# Side-chain replacements in a minibinder against a SiaC family protein

The target was a SiaC family regulatory phosphoprotein domain-containing protein from Microscilla.

Target sequence: MQNLIIYPQKDTPFVSFNATNHTLEISGESYHEHHEEFYRRVLDWLQQYVEEVQNDVTFIFRMTYFNTRTRFAFLEILQTLERLHANKGLLKQVIWYYDDDELEESGEFYQDQFIQLPFVLFEYPRGVHSFGLNS

Starting binder sequence: MDLTPEEQREHDAIMRPILIPQRAEAYRQYQELSARLSPGSRADLSEEFMEAYDRALTTDSVNELKLAVIVMFQLLYVFSKRLERELAAQ

A model of the two together, with the target as the first chain:
Amino acid sequence: MQNLIIYPQKDTPFVSFNATNHTLEISGESYHEHHEEFYRRVLDWLQQYVEEVQNDVTFIFRMTYFNTRTRFAFLEILQTLERLHANKGLLKQVIWYYDDDELEESGEFYQDQFIQLPFVLFEYPRGVHSFGLNS
Amino acid sequence: MDLTPEEQREHDAIMRPILIPQRAEAYRQYQELSARLSPGSRADLSEEFMEAYDRALTTDSVNELKLAVIVMFQLLYVFSKRLERELAAQ
């Protein structure tokens, strides 16, 4: 399966879904008003990937900001990962990075909604983001 | 217990003005409390909650409705924590 690489724009995040090393990351800011097509592309890829994958998978959220429409998309992503874990046992870890209180609280909320997932929150130094391009 | 048609009309006439004003007042109180947050936080909170609420009202999908309810609770949690921090800073 091909990798999904979507470079960040002003209001859409970086997507680095590597089907070779099975590390999937979404990072940066997500507040595009018309992002249904963006997350449809992400979800379609992910739904196909979880059907085909035979290796342990790590999924990483490294967000700095996201809006309500993105909250819906993250629930759908996590539902897809929940299916992978229930059906194949291949979800090694979900990692939620945060550098402020609201990002931490949002991550805790997702962790509580998906209690059966291997889901950890990880603080990293303030002002340091995955690639600095979103700051 | 079924009401007669006349009893149902009388009940509705009594309850309609009570329920409608109370719901409008509750929403106005929510807007007033959210306005005590920082300008950026205030704008985001109102728009984000109304977007999830509108999505819940317009969907025909049981799953979509479930997601909308989850997002609304997520926003209430985030809003209340933000309000606590803003009030503690005063």

All structures and binding outcomes described here were computed, and none was measured.

## 1. Asn63 to Gln and Gln74 to Glu

In the binder's third helix, Asn63 grazed target Gln79, while Gln74 lay against target Arg71, Phe109 and Tyr110. Replacing both greatly increased predicted affinity, and this variant became the working design.

Gln63 hydrogen-bonded to Gln79. Glu74 kept the old packing, adding a salt bridge with Arg71 and hydrogen bonds to target Ser106 and Tyr110. A carboxylate suits a site lined by a positive charge and hydroxyl groups, although either replacement could have contributed.

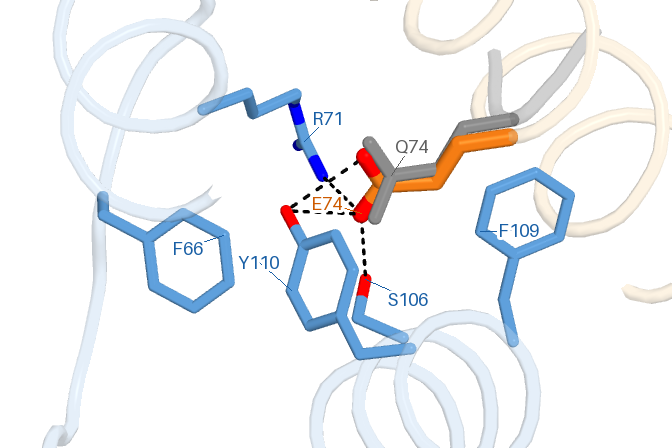
Gln74 to Glu near target Arg71, Ser106, Phe109 and Tyr110, with the old side chain gray, the new one orange and target residues blue. Throughout, dashed lines are the polar contacts of just the one model drawn; the text counts only contacts that most of the models share.

## 2. Leu67 to Phe

Binder Leu67, in the third helix, rested on target Phe72, Leu75 and Glu76. Phenylalanine was predicted to be neutral and was not kept. The ring preserved these contacts and reached target Gln79, but leucine apparently covered the patch well enough.

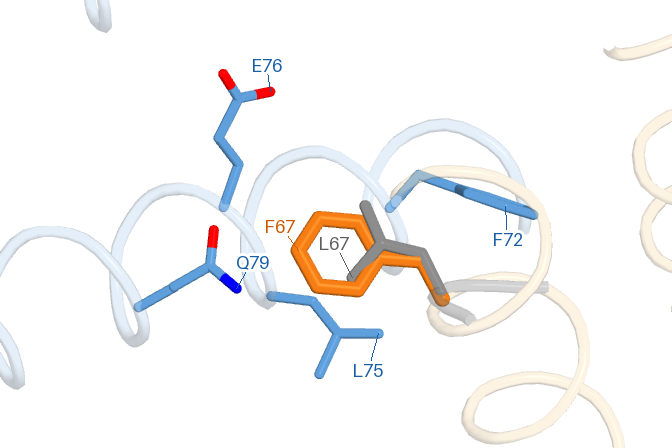
Leu67 to Phe beside target Phe72, Leu75, Glu76 and Gln79.

## 3. Arg85 to Tyr

Near the end of the third helix, binder Arg85 formed salt bridges with target Asp101, Glu102 and Glu105. Its replacement was computed to be unfavorable and was dropped. Tyrosine only brushed Glu105, suggesting that this acidic cluster was better served by a positive charge.

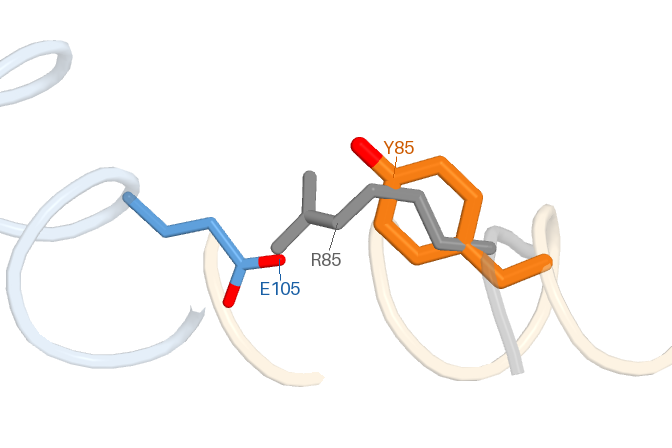
Arg85 to Tyr near target Glu105, with the old binder superimposed on the new pose.

## 4. Glu48 to Asp, Arg55 to Tyr and Glu74 to Phe

In the binder's second helix, Glu48 hydrogen-bonded to target Thr68 and paired with target Arg71, while Arg55 lay on target Phe72. Glu74 engaged Arg71, Ser106 and Tyr110. This variant came out far behind in the prediction.

Asp48 still bonded to Thr68 and Tyr55 still met Phe72, but Phe74 could make none of glutamate's polar interactions. Both salt bridges to Arg71 disappeared, a plausible cause that could not be assigned to one replacement.

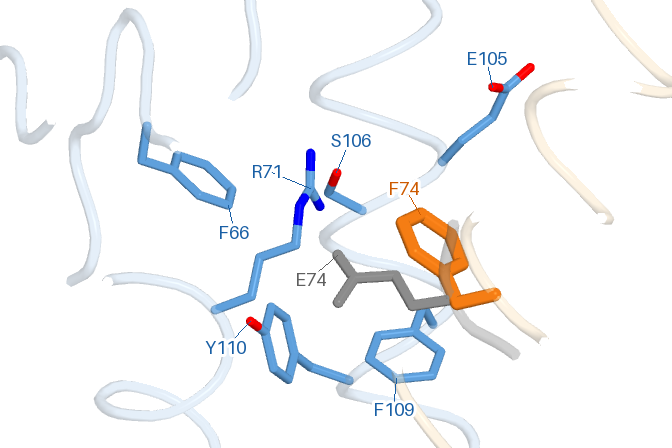
Glu74 to Phe among target Arg71, Glu105, Ser106, Phe109 and Tyr110.

## 5. Glu51 to Arg, Ala52 to Leu and Val71 to Ile

Binder Glu51, in the second helix, paired with target Arg69. Neighboring Ala52 touched target Phe72, and binder Val71, in the third helix, sat against target Arg71 and Phe72. Together the replacements were predicted to destabilize the complex severely and were discarded.

The binder shifted, and Arg51 found no lasting partner. Leu52 and Ile71 still contacted Phe72. Repulsion from Arg69, crowding around Phe72, or both may have been responsible.

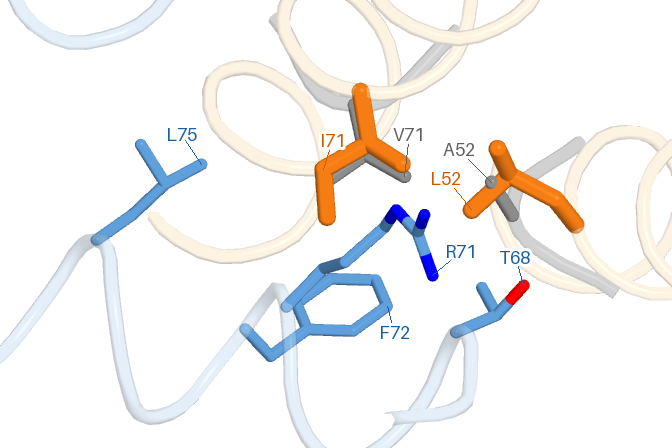
Val71 to Ile and Ala52 to Leu near target Thr68, Arg71, Phe72 and Leu75.

## 6. Glu48 to Asp, Leu67 to Ser and Val71 to Met

Binder Glu48 bonded to target Thr68, while binder Leu67 and Val71 shared target Phe72. Predicted affinity fell sharply, leaving the working design in place. No reliable binding arrangement emerged, so new contacts could not be assessed. Serine removed hydrophobic surface and methionine added length, either of which might have spoiled the fit.

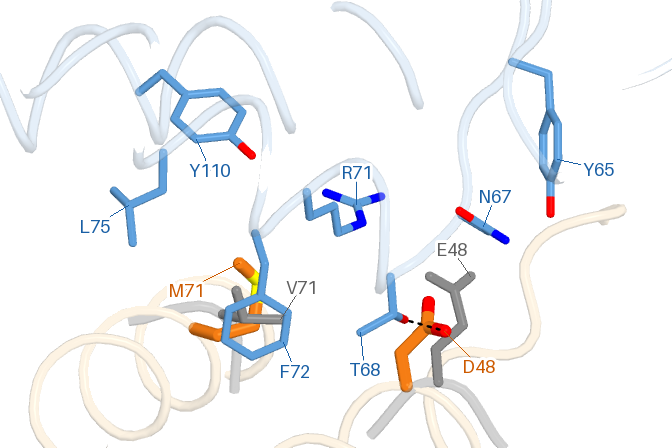
Val71 to Met and Glu48 to Asp near target Asn67, Thr68, Arg71 and Phe72.

## 7. Arg82 to Trp

Binder Arg82, late in the third helix, formed a salt bridge with target Glu102. Tryptophan left predicted affinity about unchanged and was not adopted. It made no persistent target contact, and binder Arg85 also lost its link to Glu102, so pairing with that residue appeared dispensable here.

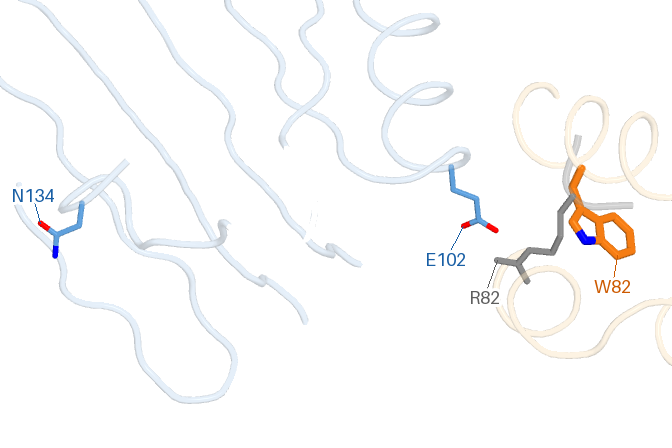
Arg82 to Trp near target Glu102 and Asn134.

## 8. Arg82 to Lys

The same binder arginine, paired with target Glu102, was next replaced by lysine. The variant came out level in the prediction, and arginine stayed. Lysine retained the salt bridge, yet fared much like tryptophan, again suggesting a permissive position.

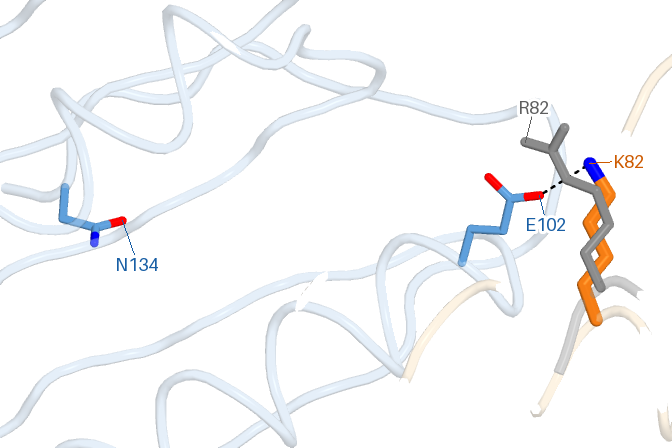
Arg82 to Lys near target Glu102 and Asn134.

## 9. Glu48 to Val

Binder Glu48 touched target Asn67, bonded to the backbone and side chain of target Thr68, and paired with target Arg71. Valine was predicted to be strongly deleterious and was rejected. It scarcely reached Thr68, and the binder moved on the target. A short, nonpolar side chain probably could not anchor this polar site.

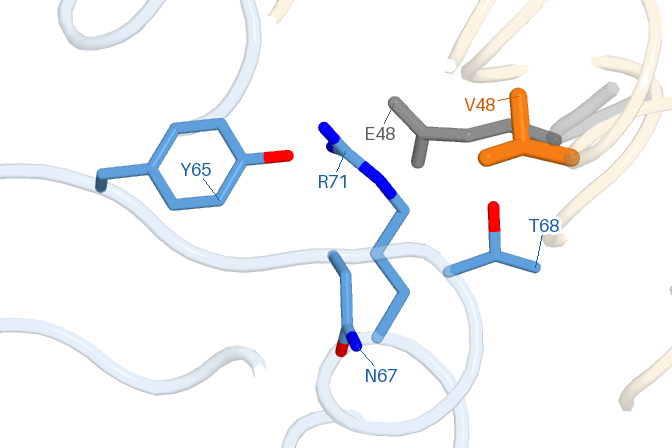
Glu48 to Val beside target Tyr65, Asn67, Thr68 and Arg71.

## 10. Val71 to Leu and Arg82 to Lys

Binder Val71 nestled against target Arg71 and Phe72, and binder Arg82 paired with target Glu102. The combination was computed to be highly unfavorable and was not retained. The model could not place the binder with confidence. Because Lys82 alone had been neutral, Leu71 was the likely cause, perhaps being too large for the space valine filled.

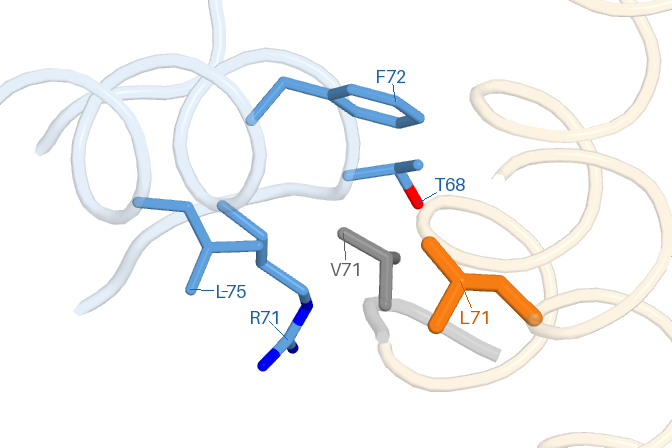
Val71 to Leu near target Thr68, Arg71, Phe72 and Leu75, with the variant superimposed on the earlier pose.

## 11. Glu74 to Trp

Binder Glu74 made polar interactions with target Arg71, Ser106 and Tyr110. With tryptophan, predicted affinity decreased greatly, so glutamate remained.

The ring lay against Arg71, Ser106 and target Phe109, but the salt bridge and hydrogen bonds vanished. Binder Glu48 and Gln63 also lost polar links. This single replacement suggested that aromatic bulk could not substitute for a well-placed carboxylate.

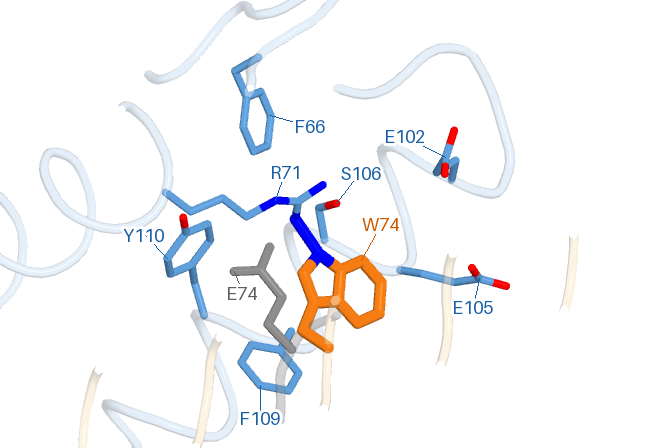
Glu74 to Trp among target Arg71, Ser106, Phe109 and Tyr110.

## 12. Leu67 to Ile, Glu74 to Tyr and Arg85 to Ser

Along the binder's third helix, Leu67 covered target Phe72 and Leu75, Glu74 paired with target Arg71, and Arg85 met the acidic cluster. The variant fell far behind in the prediction and was set aside. Its placement was too uncertain to interpret. Losing the charges at 74 and 85 was consistent with earlier setbacks, though the effect of Ile67 was unresolved.

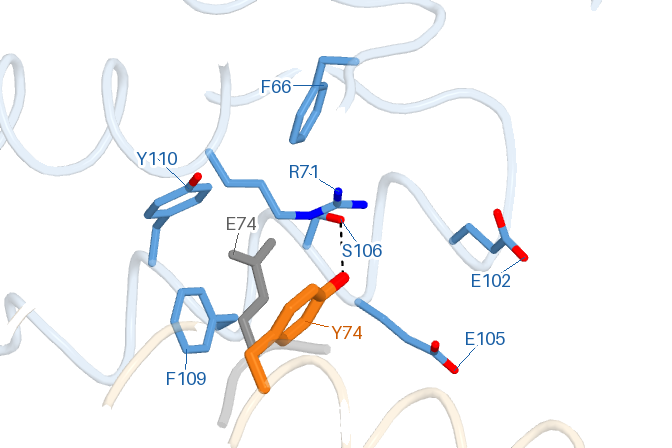
Glu74 to Tyr among target Arg71, Ser106, Phe109 and Tyr110.

## 13. Glu51 to Asp

Binder Glu51 touched target Thr68 and formed a salt bridge with target Arg69. Shortening it was predicted to be neutral, and the working design was unchanged. Aspartate kept both interactions, so side-chain length seemed to matter little while the negative charge remained.

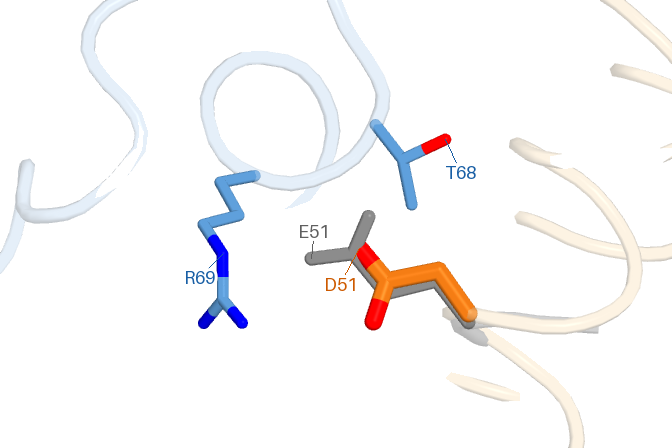
Glu51 to Asp beside target Thr68 and Arg69.

## 14. Ser34 to Arg, Tyr77 to Leu and Val78 to Ala

Ser34, in the binder's first helix, had no regular target contact. In the third helix, Tyr77 touched target Glu105 and hydrogen-bonded to target Glu108, while Val78 lay on target Glu102 and Glu105. The replacements were predicted to be beneficial, and all three entered the working design.

Leu77 settled against target Phe109, which binder Phe73 no longer touched. Neither Arg34 nor Ala78 engaged the target consistently. The new hydrophobic pairing may have helped, but the contacts did not clearly explain the gain.

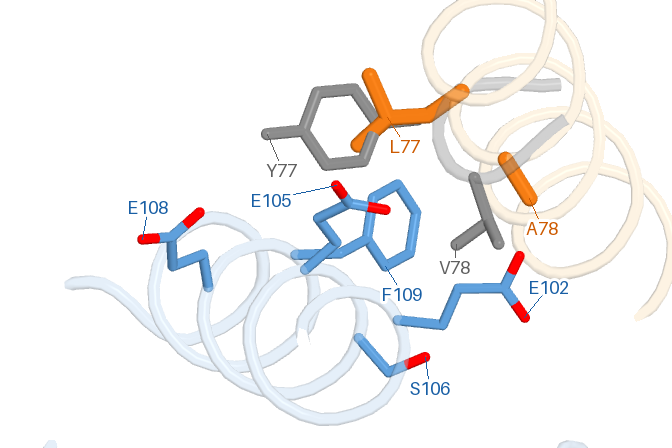
Tyr77 to Leu and Val78 to Ala near target Glu102, Glu105, Glu108 and Phe109.

## 15. Ala78 to Ile

The newly introduced binder Ala78 made no sustained contact with the target. Isoleucine was predicted to stabilize the complex and was carried forward.

It packed against target Glu102 and Glu105, and binder Leu77 now reached Glu105 too. Filling space beside the glutamates' methylene groups probably helped, even though salt bridges from binder Glu48 to target Arg71 and from binder Arg85 to Glu105 were lost.

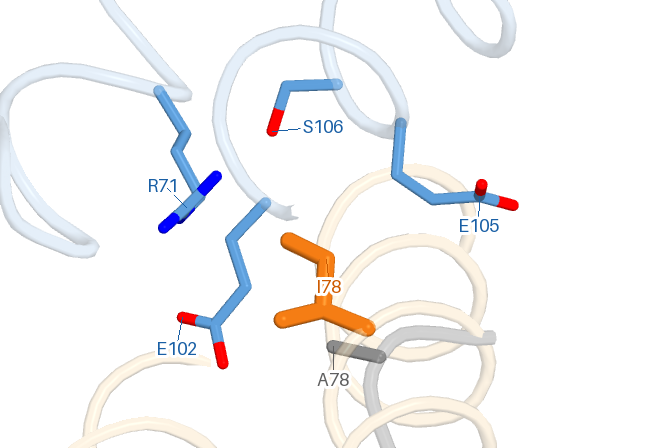
Ala78 to Ile near target Arg71, Glu102, Glu105 and Ser106.

## 16. Glu51 to Lys, Ala52 to Glu and Leu75 to Asn

Binder Glu51 paired with target Arg69, Ala52 touched target Phe72, and the binder's Leu75, in the third helix, leaned on target Arg71. Predicted affinity dropped steeply, and the variant was abandoned. No dependable pose was found. Reversing the charge opposite Arg69 and making two nonpolar contacts polar were all plausible, inseparable causes.

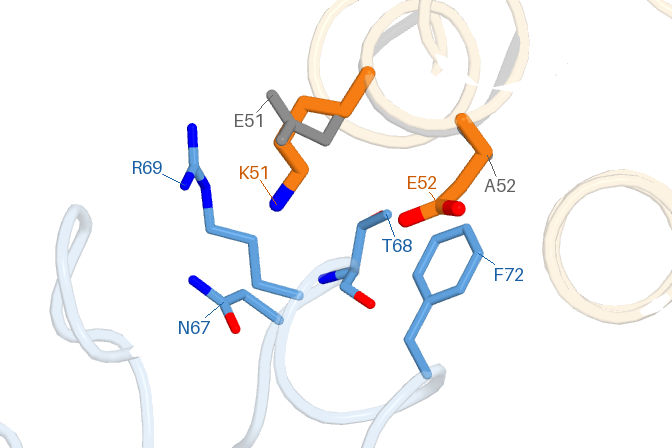
Glu51 to Lys and Ala52 to Glu near target Thr68, Arg69 and Phe72, with the variant superimposed on the earlier pose.

## 17. Glu48 to Arg, Leu67 to Phe and Leu77 to Tyr

Binder Glu48 bonded to target Thr68, Leu67 lay on target Phe72 and Leu75, and Leu77 contacted target Glu105 and Phe109. The combination was computed to make little difference and was not kept.

Arg48 gave up Thr68 and approached the like-charged target Arg71, but gained a salt bridge with target Glu102. Phe67 extended to target Glu76 and Gln79, and Tyr77 regained its bond to target Glu108. Gains and losses may have canceled.

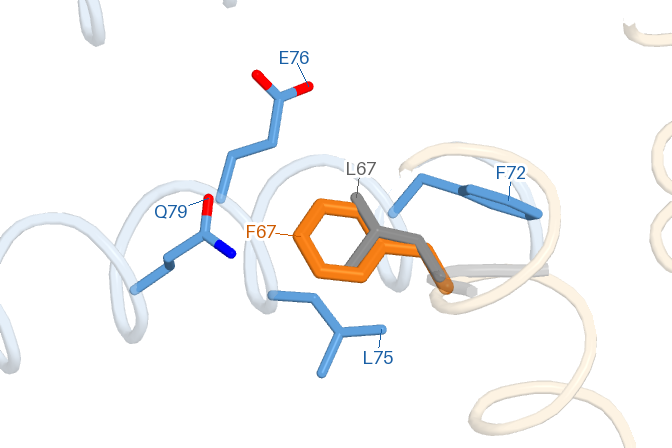
Leu67 to Phe beside target Phe72, Leu75, Glu76 and Gln79.

## The final design and the target's preferences

Variant 15 was the best overall, with a confidently modelled interface and far higher predicted affinity than the starting binder. It carried Arg34, Gln63, Glu74, Leu77 and Ile78.

Final binder sequence: MDLTPEEQREHDAIMRPILIPQRAEAYRQYQELRARLSPGSRADLSEEFMEAYDRALTTDSVQELKLAVIVMFELLLIFSKRLERELAAQ

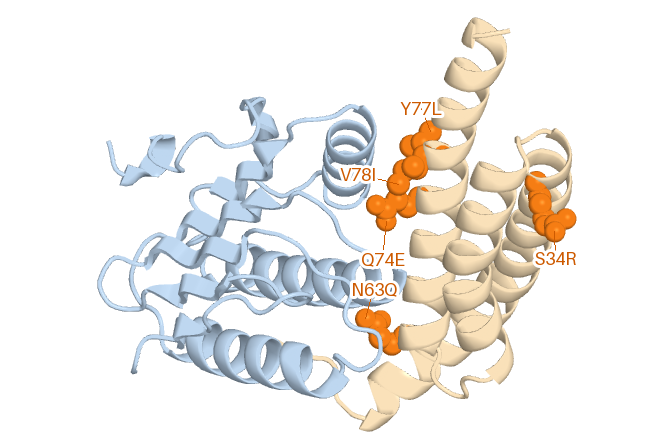
The final complex, with the target pale blue, the binder pale orange and side chains that differ from the start as orange spheres.

The predictions favored glutamate at binder position 74, facing target Arg71, Ser106 and Tyr110; every variant with an aromatic there fared much worse. Around target Phe72, they favored small Ala52 and Val71, although larger residues were tested only in combinations, and accepted leucine or phenylalanine at 67. Isoleucine surpassed alanine at 78, beside Leu77 on target Phe109.

Around this core, the predictions favored an acid at binder position 51 opposite target Arg69, and arginine at 85 toward the acidic cluster. Gln63 supplied a hydrogen bond of uncertain value, and position 82 was tolerant. Position 48 appeared to need a long polar side chain: glutamate served, and arginine was tolerated in one combination. The replacements to avoid, on these predictions, were valine at 48, tyrosine at 85, aromatics at 74 and, probably, extra bulk at 71 or positive charge at 51.